# Edits to a minibinder against an Enterobacterales glycosyl transferase domain protein

The target was a glycosyl transferase family 1 domain-containing protein from Enterobacterales.

Target sequence: MLYLGRIHFTGQKNLKDLLDAASKLTTTWSLDILGDGEDYARCLAYADSLGIAQHITWHGWQDNSWDYIEKNIKEVTCLVLTSSMEGLPLVLLEAIARGIYCVSSDCVSGPSDIIKDGINGQLYETYNVDELVSILDAPDFCKTLPDQEIVKDSIHDFYEDAYMTNFKNILQQRKQGTL

Starting binder sequence: SSDDIMREILELVKSLMKVPKISGDDEAAIKFFEIFMEVFDEEDLKKLSDEDKESFDELMEMMQDAEDKEKKKQ

Here is the predicted structure of the unmutated complex.
Amino acid sequence: MLYLGRIHFTGQKNLKDLLDAASKLTTTWSLDILGDGEDYARCLAYADSLGIAQHITWHGWQDNSWDYIEKNIKEVTCLVLTSSMEGLPLVLLEAIARGIYCVSSDCVSGPSDIIKDGINGQLYETYNVDELVSILDAPDFCKTLPDQEIVKDSIHDFYEDAYMTNFKNILQQRKQGTL
Amino acid sequence: SSDDIMREILELVKSLMKVPKISGDDEAAIKFFEIFMEVFDEEDLKKLSDEDKESFDELMEMMQDAEDKEKKKQ
Repeated sequence: MLYLGRIHFTGQKNLKDLLDAASKLTTTWSLDILGDGEDYARCLAYADSLGIAQHITWHGWQDNSWDYIEKNIKEVTCLVLTSSMEGLPLVLLEAIARGIYCVSSDCVSGPSDIIKDGINGQLYETYNVDELVSILDAPDFCKTLPDQEIVKDSIHDFYEDAYMTNFKNILQQRKQGTL
Repeated sequence: SSDDIMREILELVKSLMKVPKISGDDEAAIKFFEIFMEVFDEEDLKKLSDEDKESFDELMEMMQDAEDKEKKKQ
């Protein structure tokens, strides 16, 4: 499993739910975390308290994250987001373009516009850790994932006028927000 | 901030251009960049750092090259 982004224990990125889900998995797994943030030490301590620290690799923040991933992480089964909220989760687009299946919370806003269930990823209800576990711990999850070419091809759906209009509206809102 | 989102979109477009192409992949990067140009005006672009302006200029050239290739395929 891969996580790429800012490190929040709870808050926007809510890594706590990913760590809680990982602690409940019964299948063989590993977790690679790229990023940094003020909650880094809290997330480390929490993972240790769950007894899962040995399955997690903390890579820190990387200037060229995808180049680093390709060189240093041999196999990425999926990317996981557990965010409580998103504006425009561009990491999902970047992963899909590379043929990486995404599992994301159905938070407000963006994941439901990007994820096509069972094609390029799956959505679970935000905060529903048991649903996330059911997805990740499903029998043959790694073997039943769509071919990388199918995941890559799904990026063509972002060219539809309705999606591009919504993307433009989100960008306009972000431009006006904190100015 | 708005300068953070400008950088993020420029990096997305660059990231999409680097991936091995499936039919229509140049179209994806072009579409995202076109929306960037519709949303952010010259006043916004003045807020970019020198490094981000260089990245923007590289993308302008890459988009022109991609458009030229699409015309030759037709």

All structures and outcomes here were predicted computationally, and none was tested experimentally.

## P20F+A28M+I35T

The first mutant changed binder Pro20 in helix 1, and Ala28 and Ile35 in helix 2. Their original contacts were unknown, because the starting binder could not be placed reliably on the target.

Predicted binding was much stronger, and this mutant became the parent sequence. Phe20 lay against target Ile155 and Phe158, Met28 against Phe158, Glu160 and Met164, and Thr35 against Met164, Phe167 and Lys168. Removing proline may have steadied the helix while larger side chains covered a hydrophobic patch, though no single edit could be credited.

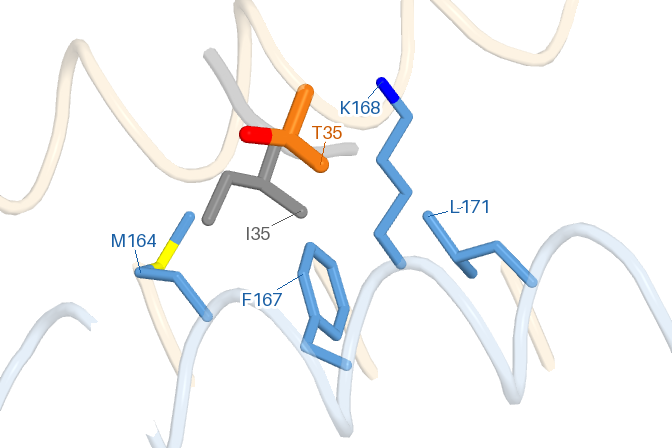
I35T near target Met164, Phe167, Lys168 and Leu171, with the old side chain gray, the new one orange and target residues blue. Only one of the repeated predictions is pictured each time, with dashes for its possible hydrogen bonds; the description keeps to bonds found in a majority of the models.

## S15R

Binder Ser15, in helix 1, touched target Leu90. With arginine there, predicted affinity increased, and the edit was kept. Arg15 still met Leu90 and added a salt bridge to target Glu94. Its long stem and positive tip probably suited a spot where nonpolar surface adjoined an acid.

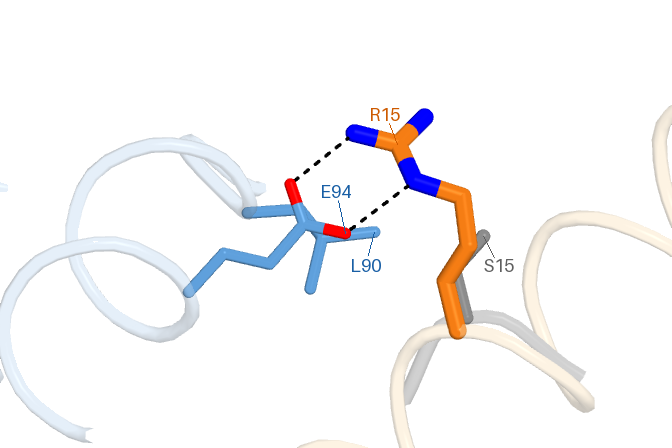
S15R beside target Leu90 and Glu94.

## F20L+D25N

In the parent sequence, Phe20 contacted target Leu93, Ile155 and Phe158, while the loop residue Asp25 hydrogen-bonded to target His156. Predicted affinity was far lower for the mutant, and it was discarded.

Leu20 met target Tyr159 instead of those three partners, Asn25 only grazed Tyr159, and helix 1 lost contacts with target Leu171 and Arg174. Leucine may have been too small to seat the helix as the aromatic ring had, although the two edits were not separated.

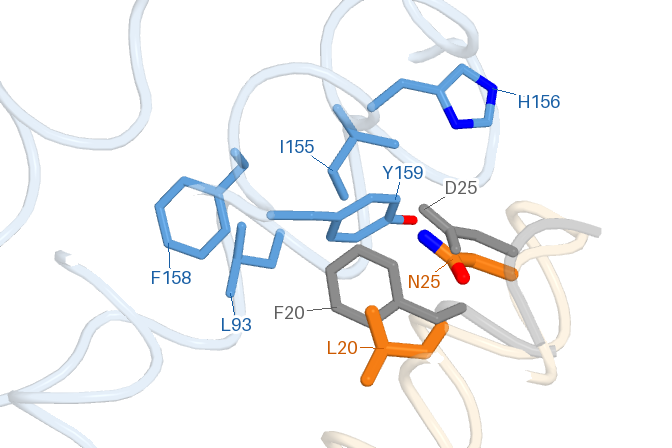
F20L+D25N with target Leu93, Ile155, His156, Phe158 and Tyr159.

## V19I

Binder Val19, in helix 1, rested against target Leu93, Glu94 and Ile155. Lengthening it to isoleucine was expected to reduce affinity, so valine stayed. Ile19 no longer reached Ile155, and binder Leu12 and Met28 lost target Leu88 and Phe158, respectively. Even one extra carbon may have nudged the binder out of a close fit.

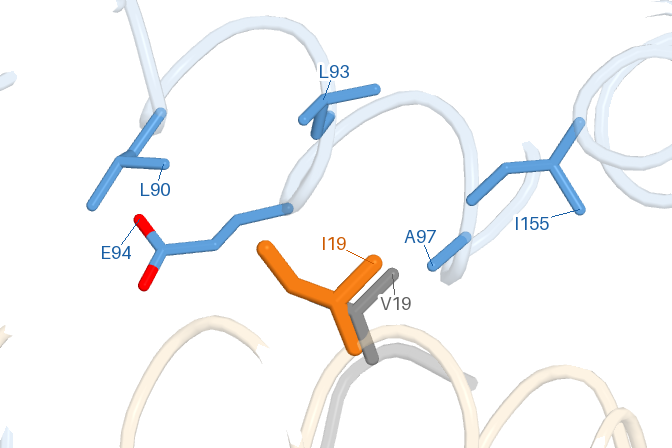
V19I among target Leu90, Leu93, Glu94, Ala97 and Ile155.

## I22M+D25N

Binder Ile22, late in helix 1, only brushed target Ala97 and Arg98, and Asp25 held its hydrogen bond to target His156. Predicted binding was stronger, and both edits entered the parent sequence.

Met22 settled against Arg98, while Asn25 hydrogen-bonded to the target backbone at Ile155, His156 and Phe158. Unlike aspartate, asparagine can donate as well as accept hydrogen bonds, which plausibly suited this stretch of backbone. Either edit could have supplied the gain, but the result pointed to F20L as the likelier problem in the earlier pairing.

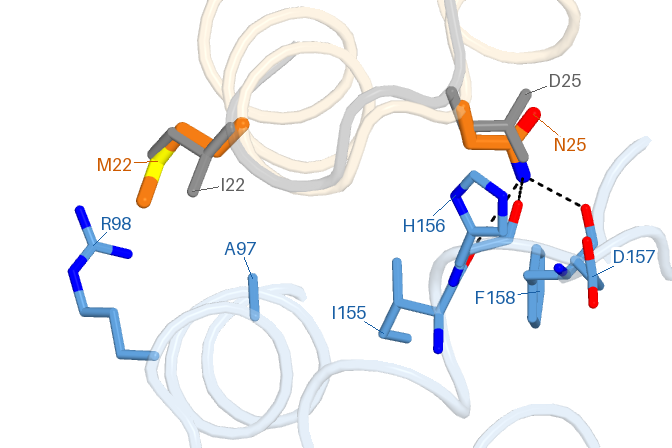
I22M+D25N with target Ala97, Arg98 and Ile155 through Phe158.

## S2G+S23L

These binder serines lay at opposite ends of helix 1. Ser2 touched target Thr178, while Ser23 touched target Ile155 and made a backbone hydrogen bond to His156. Predicted affinity decreased, and neither edit was kept.

Gly2 scarcely reached Thr178. Leu23 added contacts with target Ala97 and Lys152, but binder Asn25 lost its bonds to the backbone of Ile155 and Phe158. Leucine's bulk may have displaced the loop, and glycine may also have loosened the helix.

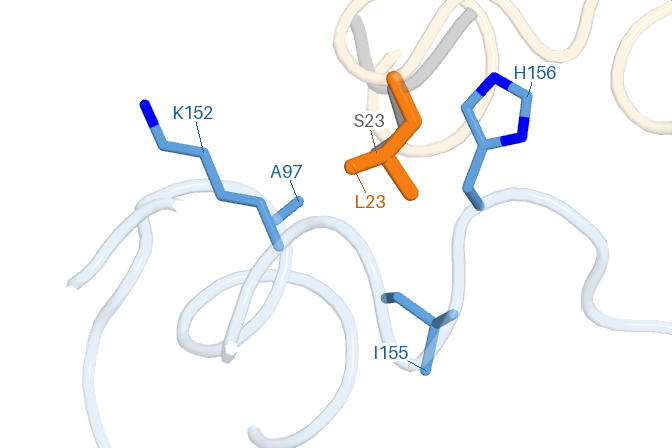
S23L near target Ala97, Lys152, Ile155 and His156.

## I9T+V19T+K72A

In binder helix 1, Ile9 contacted target Leu171 and Arg174, and Val19 contacted target Leu93 and Glu94. Lys72, in helix 4, had no lasting contact. Predicted affinity was higher, and all three edits were carried forward.

Thr9 hydrogen-bonded to Arg174, whose salt bridge with binder Glu8 gave way to a bond with the Glu8 backbone. Thr19 kept Leu93, and Ala72 stayed off the interface. Threonine plausibly offered a polar partner at position 9 and preserved valine's size at 19, but the individual contributions remained unknown.

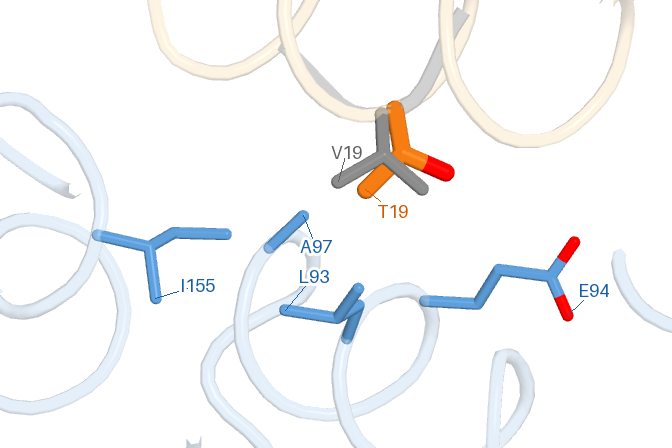
V19T with target Leu93, Glu94, Ala97 and Ile155.

## L16K

Binder Leu16, in helix 1, nestled against target Leu90 and Phe167. Predicted binding was far weaker with lysine, and the parent sequence stood. The mutant had no dependable position on the target, so no new contacts could be read. The likely cause was the cost of burying a charge among hydrophobic side chains.

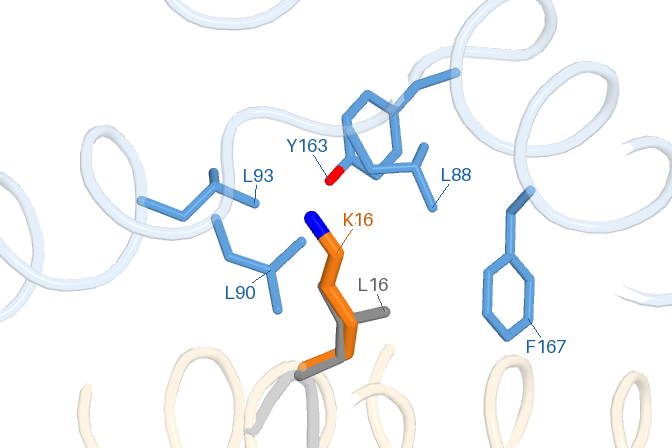
L16K overlaid on the parent sequence's pose, near target Leu88, Leu90, Leu93, Tyr163 and Phe167.

## S23L

Binder Ser23, still against target Ile155, was now changed alone. Predicted affinity decreased sharply, and serine was retained. Leu23 again reached target Ala97 and Lys152, but binder Met22 lost Ala97, and Asn25 lost its bonds to the target backbone at Ile155 and His156. Both mutants carrying S23L thus disturbed Asn25, suggesting that the added packing cost more valuable hydrogen bonds.

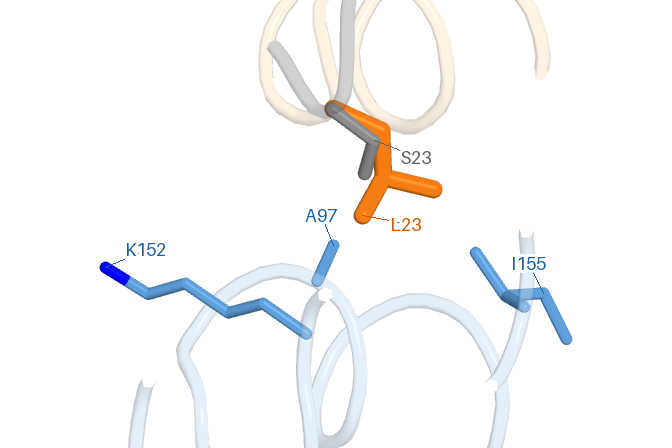
S23L beside target Ala97, Lys152 and Ile155.

## E67I+D68A

Binder Glu67 and Asp68, in helix 4, made no persistent contact with the target. Predicted affinity was essentially unchanged, and the edits were not adopted. Ile67 and Ala68 were also clear of the target, which probably explained why removing two charges mattered so little.

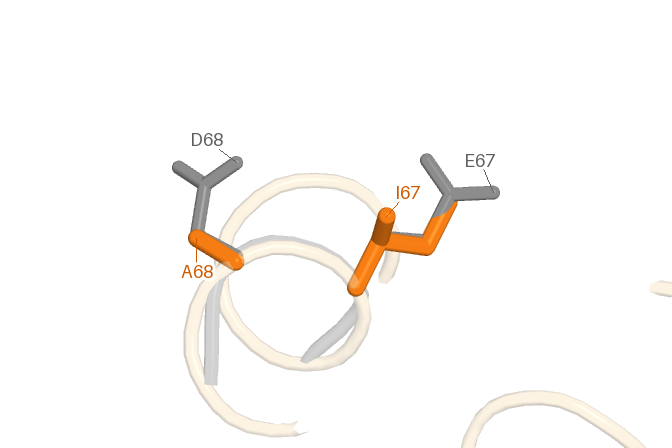
E67I+D68A, with no target residue near enough to draw.

## E8W+L16Y+D44E

The backbone of binder Glu8 bonded to target Arg174, Leu16 touched target Leu90 and Phe167, and Asp44 in helix 3 paired with target Lys175. Together the edits were expected to reduce affinity greatly, and all were dropped.

Trp8 and Glu44 preserved the old interactions, and Tyr16 added a hydrogen bond to target Tyr163. However, binder Thr9 lost its bond to Arg174, and Met6 and Leu12 lost target Thr178 and Leu88, respectively. One or both large rings may have shifted helix 1.

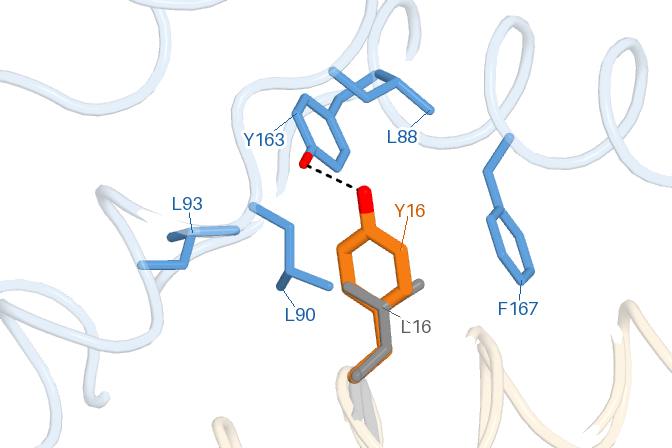
L16Y among target Leu88, Leu90, Leu93, Tyr163 and Phe167.

## T19K

Binder Thr19 leaned on target Leu93. With lysine in its place, predicted affinity was much lower, and the edit was rejected. No reliable binding geometry emerged. As with isoleucine, the position seemed to lack room for anything larger than valine or threonine, and a partly buried charge may have added to the penalty.

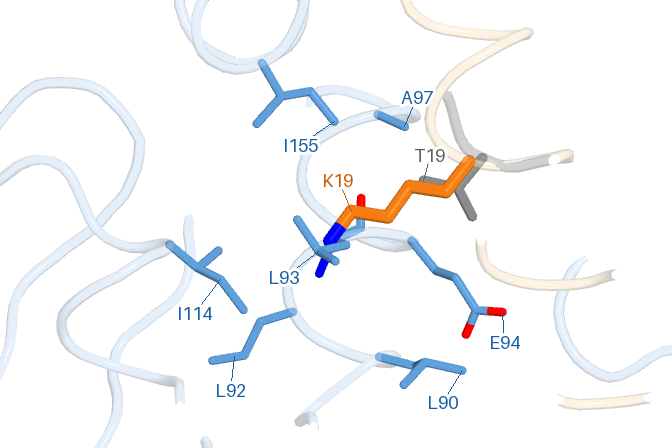
T19K overlaid on the parent sequence's pose, near target Leu90, Leu93, Glu94, Ala97 and Ile155.

## I5R+F20G+E38D

Binder Ile5, early in helix 1, touched target Arg174, Gly177 and Thr178. Phe20 covered target Leu93, Ile155 and Phe158, and Glu38 in helix 2 formed a salt bridge with target Lys168. Predicted binding was much weaker, leaving the parent sequence in place.

Arg5 bonded to the Arg174 backbone, but Gly20 held no stable contact and the shorter Asp38 hardly reached Lys168. Losing the Phe20 ring was a plausible main cause, consistent with the mutant containing F20L, though neither edit was tested alone.

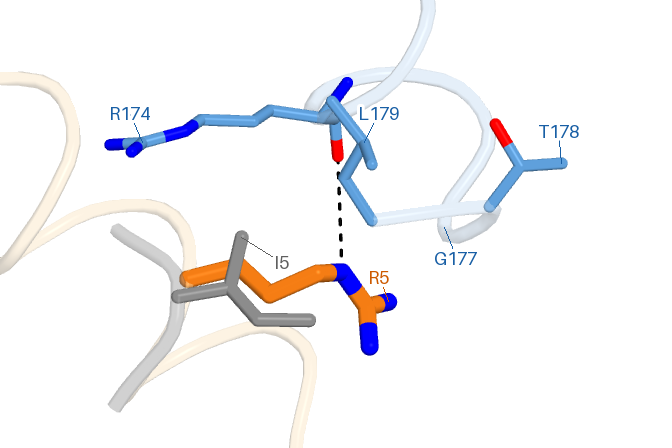
I5R near target Arg174, Gly177, Thr178 and Leu179.

## D3P

Binder Asp3, at the start of helix 1, had no regular partner on the target. Proline left predicted affinity about the same and was not kept. Pro3 had no partner either, and was probably tolerated because a helix's first turn does not need the backbone hydrogen that proline lacks.

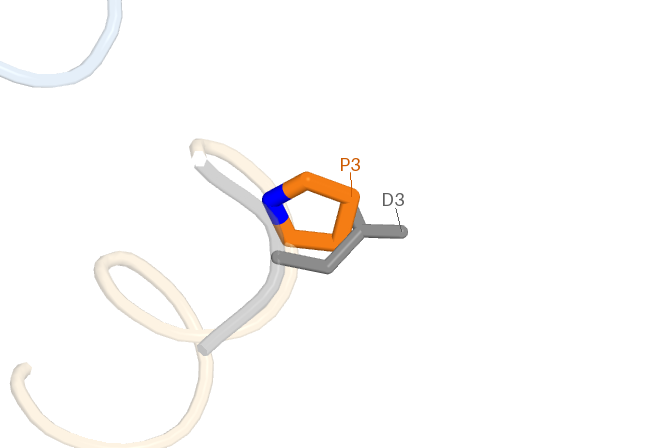
D3P, with no target residue close enough to show.

## L16E+K31E+E38D

Binder Leu16 contacted target Leu90 and Phe167. In helix 2, Lys31 lay along target Met164, and Glu38 paired with target Lys168. Predicted affinity was lower, and the mutant was set aside.

Glu16 kept leucine's partners and hydrogen-bonded to target Tyr163, and Glu31 still touched Met164. Asp38 lost the salt bridge, however, and binder Thr9 lost its bond to target Arg174. Both a charge in the hydrophobic patch and the shortened acid could have contributed.

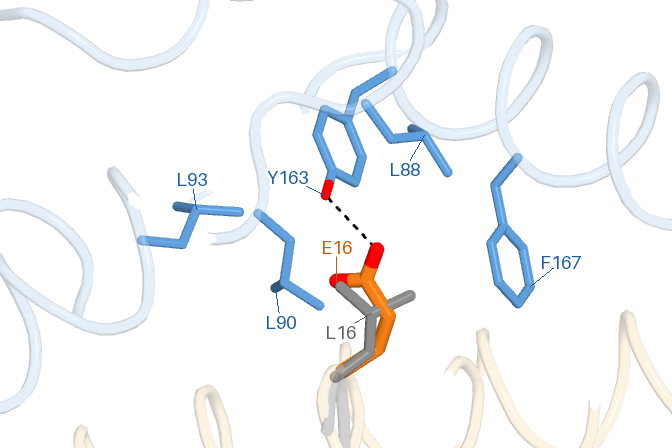
L16E with target Leu88, Leu90, Leu93, Tyr163 and Phe167.

## The best design and what the predictions favored

The best design was I9T+S15R+V19T+P20F+I22M+D25N+A28M+I35T+K72A, with far stronger predicted binding than the starting binder.

Final sequence: SSDDIMRETLELVKRLMKTFKMSGNDEMAIKFFETFMEVFDEEDLKKLSDEDKESFDELMEMMQDAEDKEKAKQ

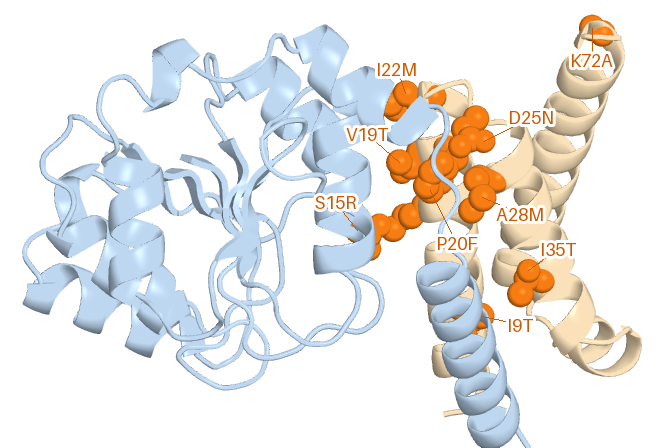
The final complex, with the target pale blue, the binder pale orange and side chains that differ from the start as orange spheres.

The predictions favored a hydrophobic center built from binder helices 1 and 2. Leu12 and Leu16 covered target Leu90 and Phe167, and aromatic Phe20 met target Leu93, Ile155 and Phe158. Binder Met28, Phe32 and Thr35 extended this surface across target Phe158, Tyr163, Met164 and Phe167.

Around that center, they favored polar side chains able to reach their partners. Binder Arg15, Glu38 and the pair Asp41 and Asp44 formed salt bridges with target Glu94, Lys168 and Lys175, respectively. Binder Thr9 hydrogen-bonded to target Arg174, and Asn25 to the target backbone around His156. Of the retained edits, only S15R was tested alone.

On the binder, the predictions argued against lysine at 16 or 19 and extra bulk at 19 or 23. Less directly, through combined edits, they disfavored tyrosine or glutamate at 16, a smaller residue at 20 and a shorter acid at 38. Edits away from the interface, at 3, 67 and 68, made little difference, and a new contact tended not to improve predicted binding when it disturbed helix 1 or the Asn25 loop.